# Design review: a minibinder for the toxin RelE

Target, the bacterial addiction module toxin RelE: MDDIVLKPVEWVGSSRADLKRFPDPVKDHMGFAIYQAQAGLTHRDAKPLKGFGSGMLEVVSRHDGNTFRAVYTVRLETAVYVLHAFQKKARRGTATPKKELDLIRQRLKAAERHHRNELEGGKGT

Starting minibinder, 72 residues: MKVKITKKQLQDITDVAISEGAEKEFAKNAFKDNPKFDYKKLYEAVKSNYKKMSKEDKKKAKVALKILKQNI

The site centres on a RelE helix bearing Asp28, Gly31, Phe32, Tyr35 and Gln36. Around it lie the target's N-terminal Ile4 and Leu6, a patch formed by Trp11, Arg16, Leu19 and Lys20, and a loop running through Leu41 to Arg44. Binder helix 1 faces that loop, helix 2 crosses the central helix, and the binder loop that follows meets the target's N-terminal stretch.

Every structure and effect here is predicted, and none rests on a binding measurement. Each mutant is made from and compared with the template, the best design so far, which is initially the starting sequence. Changes always refer to the binder.

## The binder loop and its neighbours

The change p.Pro35Trp is predicted to impair binding severely. Binder Pro35 rests against target Leu6, whereas the mutant cannot be placed reliably on RelE. Proline restricts the backbone, so a bulky tryptophan may both loosen the loop and crowd its partner. The template keeps proline.

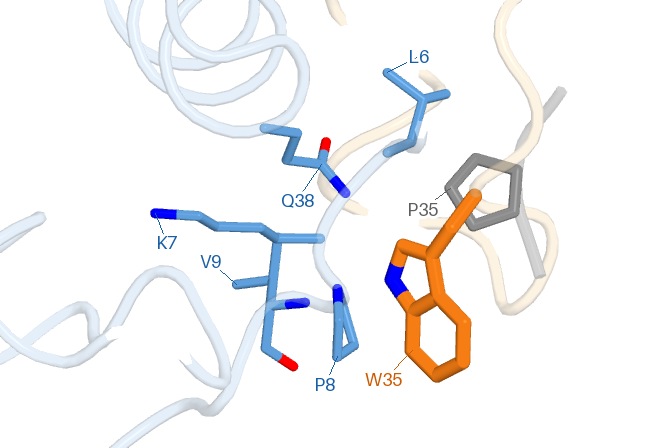
The change p.Pro35Trp near target Leu6 and Pro8, with the old side chain gray, the new one orange and target residues blue. Dashes in these pictures mark polar contacts in a single prediction; a bond that most other predictions lack is treated as absent in the text.

With p.Gln11Tyr + p.Phe37Leu + p.Tyr39Ile, computed binding goes down sharply. In the template, binder Gln11 and Tyr39 hydrogen-bond to the target backbone at Thr42 and Ile4, respectively, while binder Phe37 lies against target Ile4 and Tyr35. Isoleucine cannot replace a tyrosine hydroxyl, but the mutant's contacts are uncertain and any of the changes could be responsible.

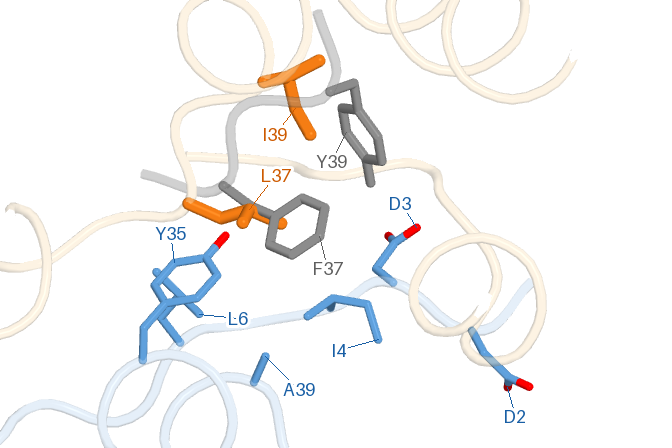
The changes p.Phe37Leu + p.Tyr39Ile beside target Ile4, Leu6 and Tyr35.

The p.Phe31Met mutant underperforms in silico by a wide margin. Binder Phe31 nestles among target Trp11, Arg16, Leu19 and Lys20, and its backbone hydrogen-bonds to that arginine. Methionine yields no dependable arrangement, suggesting that this patch needs a broad, flat ring as well as hydrophobicity.

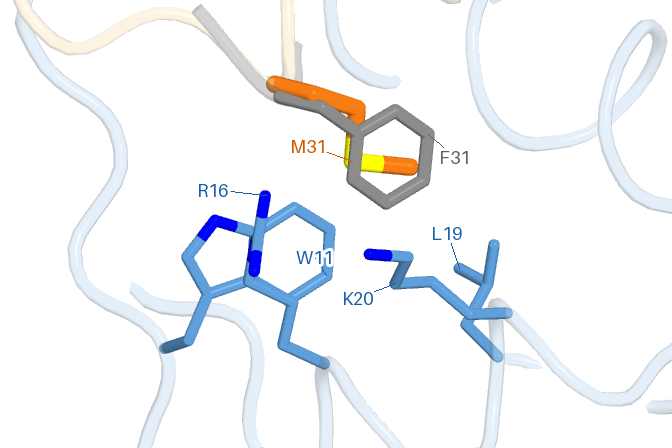
The change p.Phe31Met among target Trp11, Arg16, Leu19 and Lys20.

Computed binding also drops steeply with p.Ala30Arg. The methyl group of binder Ala30 touches target Ile34. A long, charged side chain is probably hard to accommodate at such a close, nonpolar contact, although where the arginine would lie is unresolved.

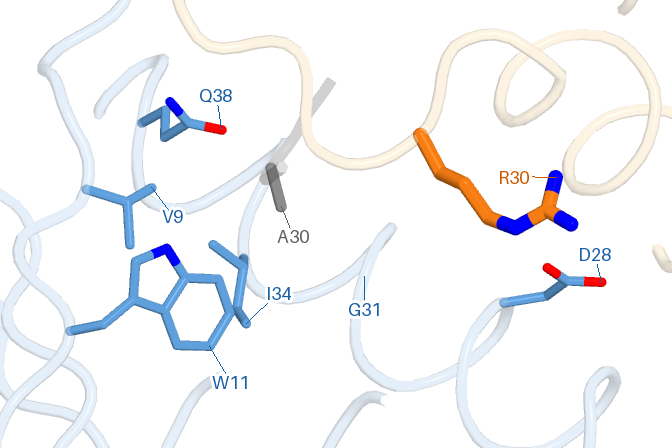
The p.Ala30Arg mutant laid onto the template's pose, near target Trp11, Gly31 and Ile34.

## Along the target's central helix and Leu41

The combination p.Leu10Phe + p.Ala27Leu + p.Leu42Phe is predicted to impair binding greatly. Binder Leu10 ordinarily bridges target Ile4 and Leu41, binder Ala27 meets target Asp28 and Gly31, and Leu42 in binder helix 3 grazes target Tyr35. Every replacement adds bulk, but without a credible model of the complex, crowding remains a guess.

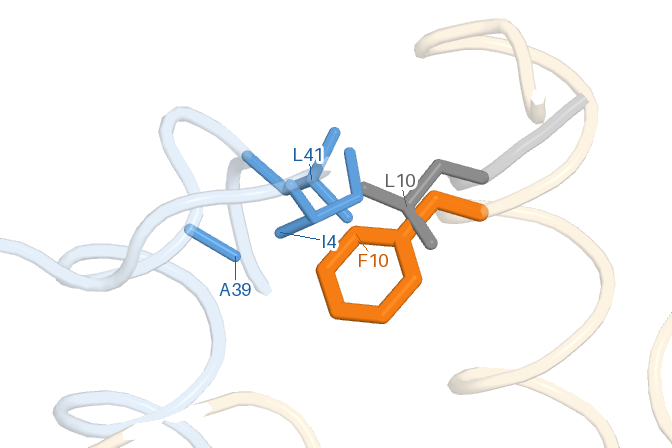
The change p.Leu10Phe beside target Ile4, Ala39 and Leu41.

For p.Gln11Tyr + p.Asn29Tyr + p.Phe37Val, computed binding goes down. Binder Asn29 and Phe37 both touch target Tyr35 in the template, so the mutant reshapes that ring's surroundings while replacing the glutamine that bonds to target Thr42. Its own contacts are undefined, and the effects cannot be separated.

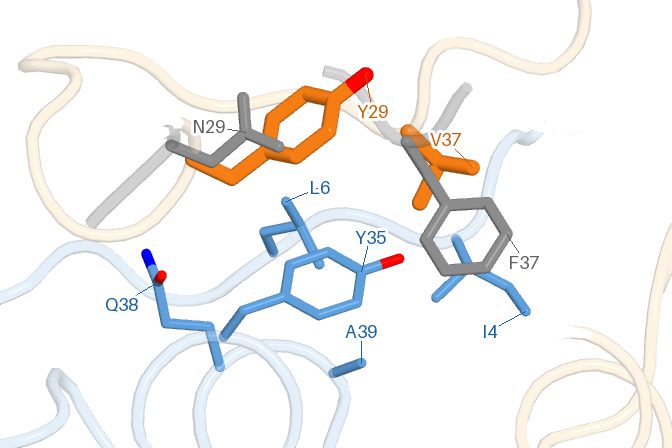
The changes p.Asn29Tyr + p.Phe37Val around target Ile4, Leu6 and Tyr35.

On its own, p.Gln11Ala underperforms heavily in silico. Binder Gln11 lies along target Leu41 and reaches the backbone of target Thr42. Alanine is much shorter and has no side-chain amide, so losing both packing and a hydrogen bond plausibly explains why the mutant finds no clear seat.

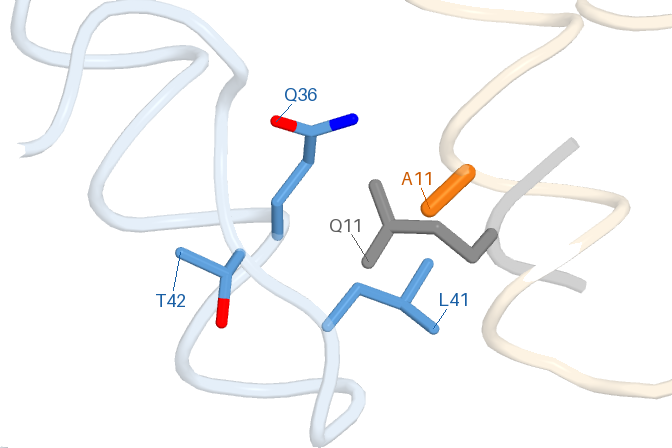
The change p.Gln11Ala with target Gln36, Leu41 and Thr42.

A large fall in computed binding follows p.Leu10Phe + p.Ile18Tyr + p.Gly21Val. Besides altering the bridge between target Ile4 and Leu41, this replaces binder Ile18, which touches target Phe32 and His43, and binder Gly21, a loop residue with no lasting target contact. Valine could restrict that loop, but the modelled complex is too uncertain to identify a cause.

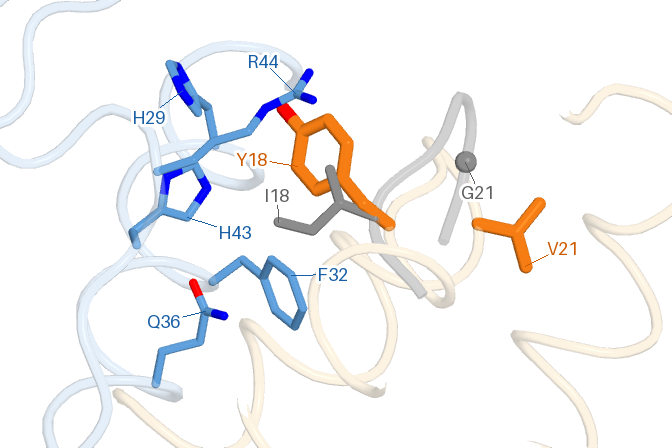
The changes p.Ile18Tyr + p.Gly21Val near target His29, Phe32 and His43.

The mutant p.Leu10Met + p.Gln11Ile + p.Ile18Tyr underperforms in silico. All three changes sit in binder helix 1, and their new contacts cannot be assigned. Isoleucine lacks the amide that bonds to target Thr42, so the loss is consistent with p.Gln11Ala, without showing what the other changes contribute.

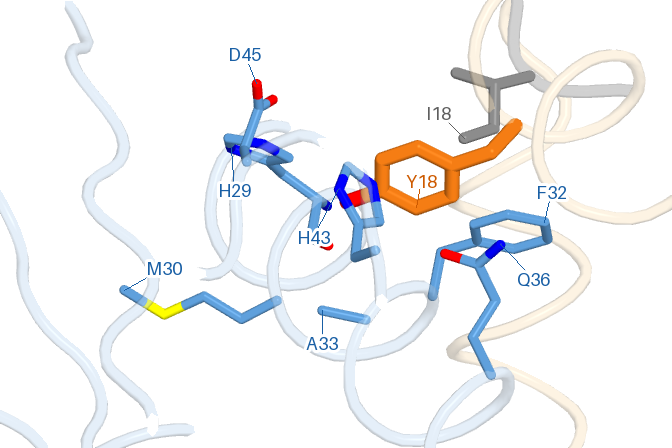
The change p.Ile18Tyr near target His29, Phe32 and His43, with the mutant laid onto the template's pose.

Together, p.Thr14Ser + p.Ala27Ser + p.Phe37Ile are predicted to impair binding. Binder Thr14 hydrogen-bonds to target Gln36 and leans on target Leu41; serine keeps its hydroxyl but drops its methyl. The other changes add polarity opposite target Gly31 and remove a ring beside target Tyr35. Poorer packing is conceivable at each place, but no trustworthy geometry emerges.

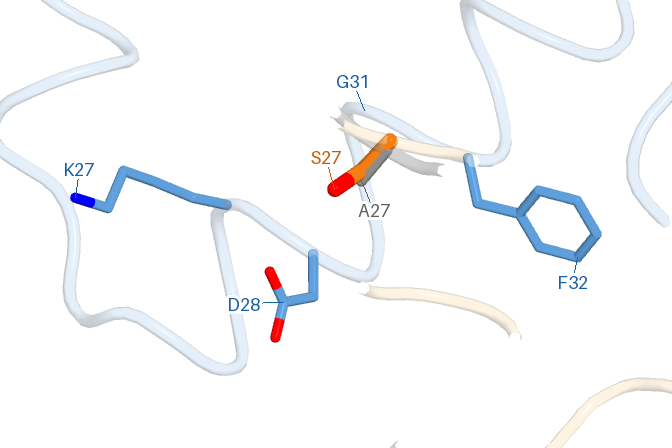
The change p.Ala27Ser opposite target Asp28, Gly31 and Phe32.

Computed binding is essentially unchanged by p.Ile18Tyr + p.Ala27Met + p.Asn29His. Binder Tyr18 keeps target Phe32 and trades His43 for His29. Binder Met27 keeps target Gly31 but leaves Asp28 for Trp11 and Leu19, while the binder's new His29 touches target Leu6 as well as Tyr35.

Nearby, binder Ala30 exchanges target Ile34 for packing and a backbone hydrogen bond with target Trp11. Binder Glu23 leaves target Phe32 and sits close to the like charge of target Asp28, and binder Phe31 loses its bond to target Arg16. Gains and losses appear to cancel, and the starting design remains the template.

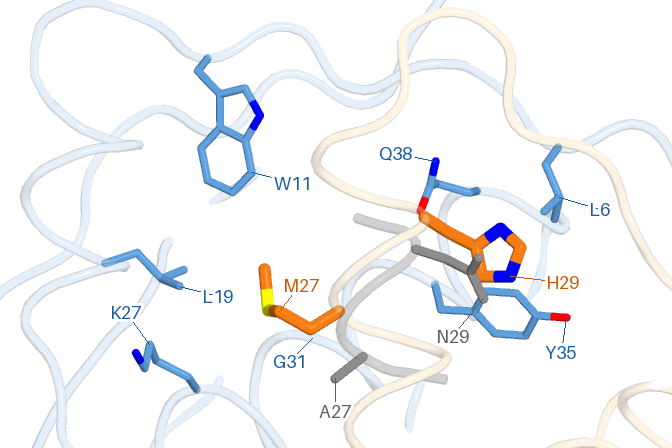
The changes p.Ala27Met + p.Asn29His with target Leu6, Trp11, Leu19, Gly31 and Tyr35.

## The flanks at target Arg44, Ile4 and Trp11

The charge reversal p.Asp15Lys is predicted to impair binding. Binder Asp15 hydrogen-bonds to target Gln36 and, through its backbone, to target Arg44. A lysine side chain cannot accept a hydrogen bond and may be repelled by the arginine, though the mutant's placement is too doubtful to confirm either explanation.

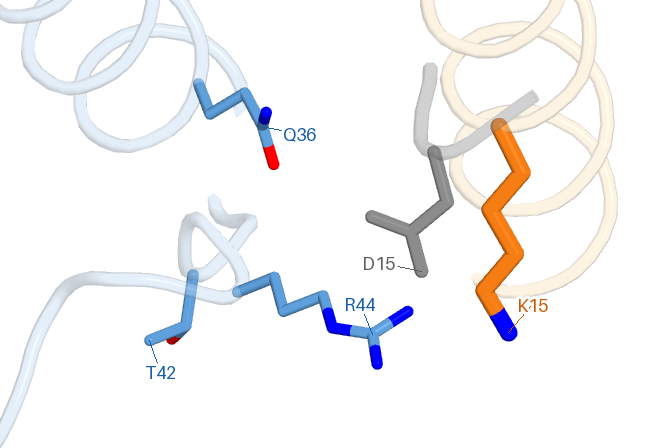
The change p.Asp15Lys near target Gln36, Thr42 and Arg44.

With p.Lys2Glu + p.Leu10Met + p.Phe37Ala, the design falls far behind the template in silico. Binder Lys2 only brushes target Asp2, whereas binder Leu10 and Phe37 both cover target Ile4. Disturbing that hydrophobic cover is a reasonable suspect, but no change is isolated and the new contacts are unknown.

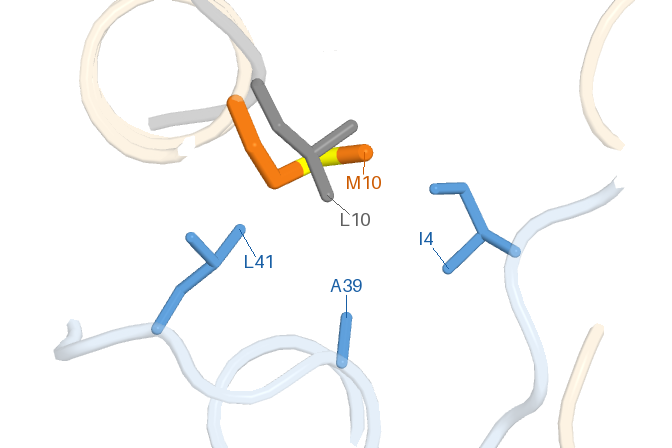
The change p.Leu10Met beside target Ile4, Ala39 and Leu41, with the mutant superimposed on the template's pose.

Computed binding goes down a long way for p.Gln11Ser + p.Glu23Asp + p.Phe31Val. Each side chain shrinks: binder position 11 facing target Leu41 and Thr42, position 23 facing target Asp28 and Phe32, and position 31 facing the target's Trp11 patch. No convincing complex forms in the model, which fits the sensitivity already seen at binder Gln11 and Phe31.

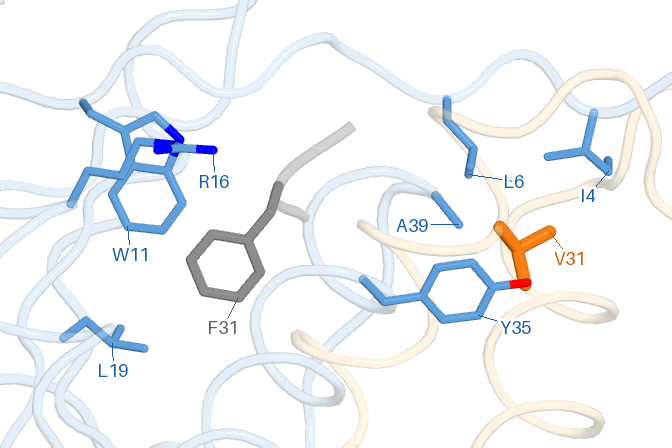
The change p.Phe31Val near target Trp11, Arg16 and Leu19, with the mutant laid onto the template's pose.

The set p.Gln11Trp + p.Ala30Phe + p.Phe37Ile is predicted to impair binding strongly. It removes the amide that bonds to target Thr42, adds bulk opposite target Ile34 and takes a ring away from target Ile4 and Tyr35. Any of these could explain its ill-defined docking, and none is carried forward.

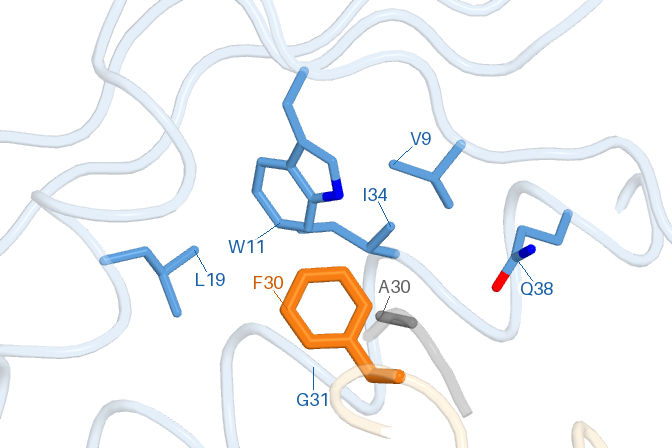
The change p.Ala30Phe with target Trp11, Gly31 and Ile34.

## Around target Phe32 and the N-terminal stretch

Alone, p.Ile18Tyr outperforms the template in silico by a wide margin. Binder Tyr18 retains isoleucine's contacts with target Phe32 and His43 and extends to target His29 and Arg44. Binder Asn29 also picks up target Leu6. The larger ring probably fills this aromatic-rich surface better, a benefit apparently masked by accompanying changes in earlier mutants. This mutant becomes the template.

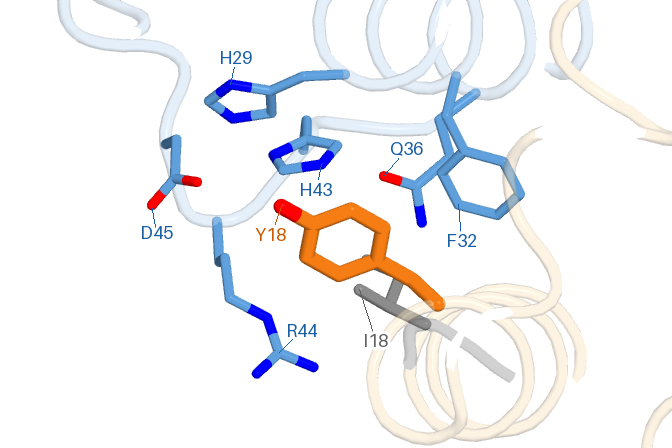
The change p.Ile18Tyr among target His29, Phe32, His43 and Arg44.

Adding p.Asn34Lys + p.Lys59Glu + p.Ile67Phe is predicted to improve binding greatly. In binder helix 4, Phe67 reaches target Ile4, where isoleucine has no persistent contact, and binder Pro35 gains target Pro8. Binder positions 34, in the loop, and 59, in helix 4, make no stable target contact before or after. Extra hydrophobic cover is the visible explanation, but indirect effects of the charge changes cannot be excluded. All three enter the template.

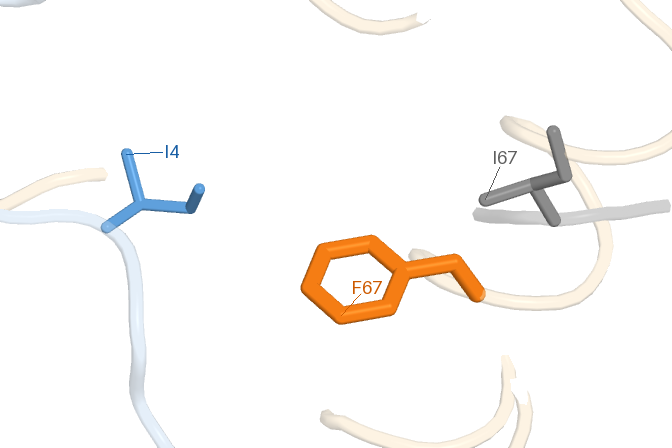
The change p.Ile67Phe beside target Ile4.

On that template, p.Tyr18Phe sends computed binding sharply down. Binder Phe18 still touches target His29, Phe32, His43 and Arg44, so the local contacts do not explain the loss. Elsewhere, hydrogen bonds from binder Asp15 to target Gln36 and from the binder Ala30 backbone to target Trp11 disappear, as does the contact of binder Asn29 with target Leu6.

In exchange, binder Gln11 bonds to target Gln36, and binder Phe31 and Phe37 touch target Leu19 and Tyr35, respectively. The tyrosine hydroxyl may influence how the whole binder sits, although no hydrogen-bond partner is identified for it. Tyr18 stays.

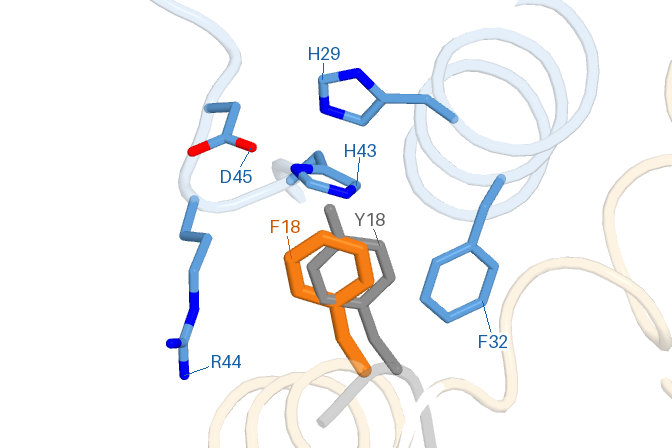
The change p.Tyr18Phe among target His29, Phe32, His43 and Arg44.

## The interface as a whole

The best design carries p.Ile18Tyr + p.Asn34Lys + p.Lys59Glu + p.Ile67Phe. It far outperforms the starting design in silico, and its interface is predicted with confidence.

Final sequence: MKVKITKKQLQDITDVAYSEGAEKEFAKNAFKDKPKFDYKKLYEAVKSNYKKMSKEDKEKAKVALKFLKQNI

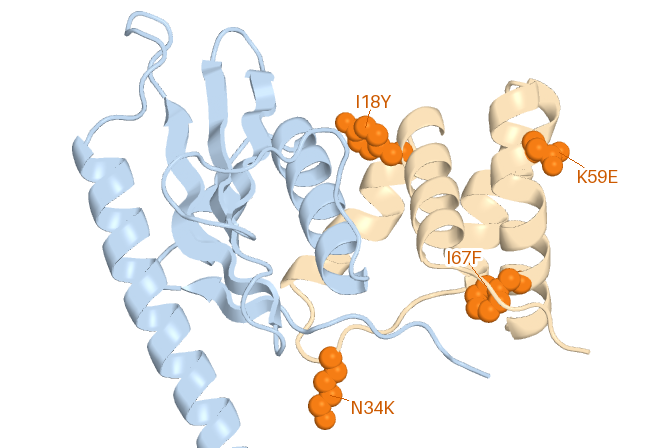
The final complex, with the target pale blue, the binder pale orange and side chains that differ from the start as orange spheres.

The predictions favor two aromatic anchors on the binder: Tyr18, hydroxyl included, against target His29, Phe32, His43 and Arg44, and Phe31 against target Trp11, Arg16 and Lys20. They also favor hydrogen-bonding side chains on helix 1, with Gln11 reaching the target Thr42 backbone and Asp15 reaching target Gln36. Binder Ala30 and Pro35 are best kept compact. Single changes support each of these preferences.

Hydrophobic cover for target Ile4, supplied by binder Leu10, Phe37, Tyr39 and Phe67, also appears favorable, though that evidence comes only from combined changes. Binder positions 27 and 29 can accept larger residues in at least one combination. The predictions argue against bulk at binder positions 30 and 35, lysine at 15, and removal of the amide at 11, the hydroxyl at 18 or the ring at 31.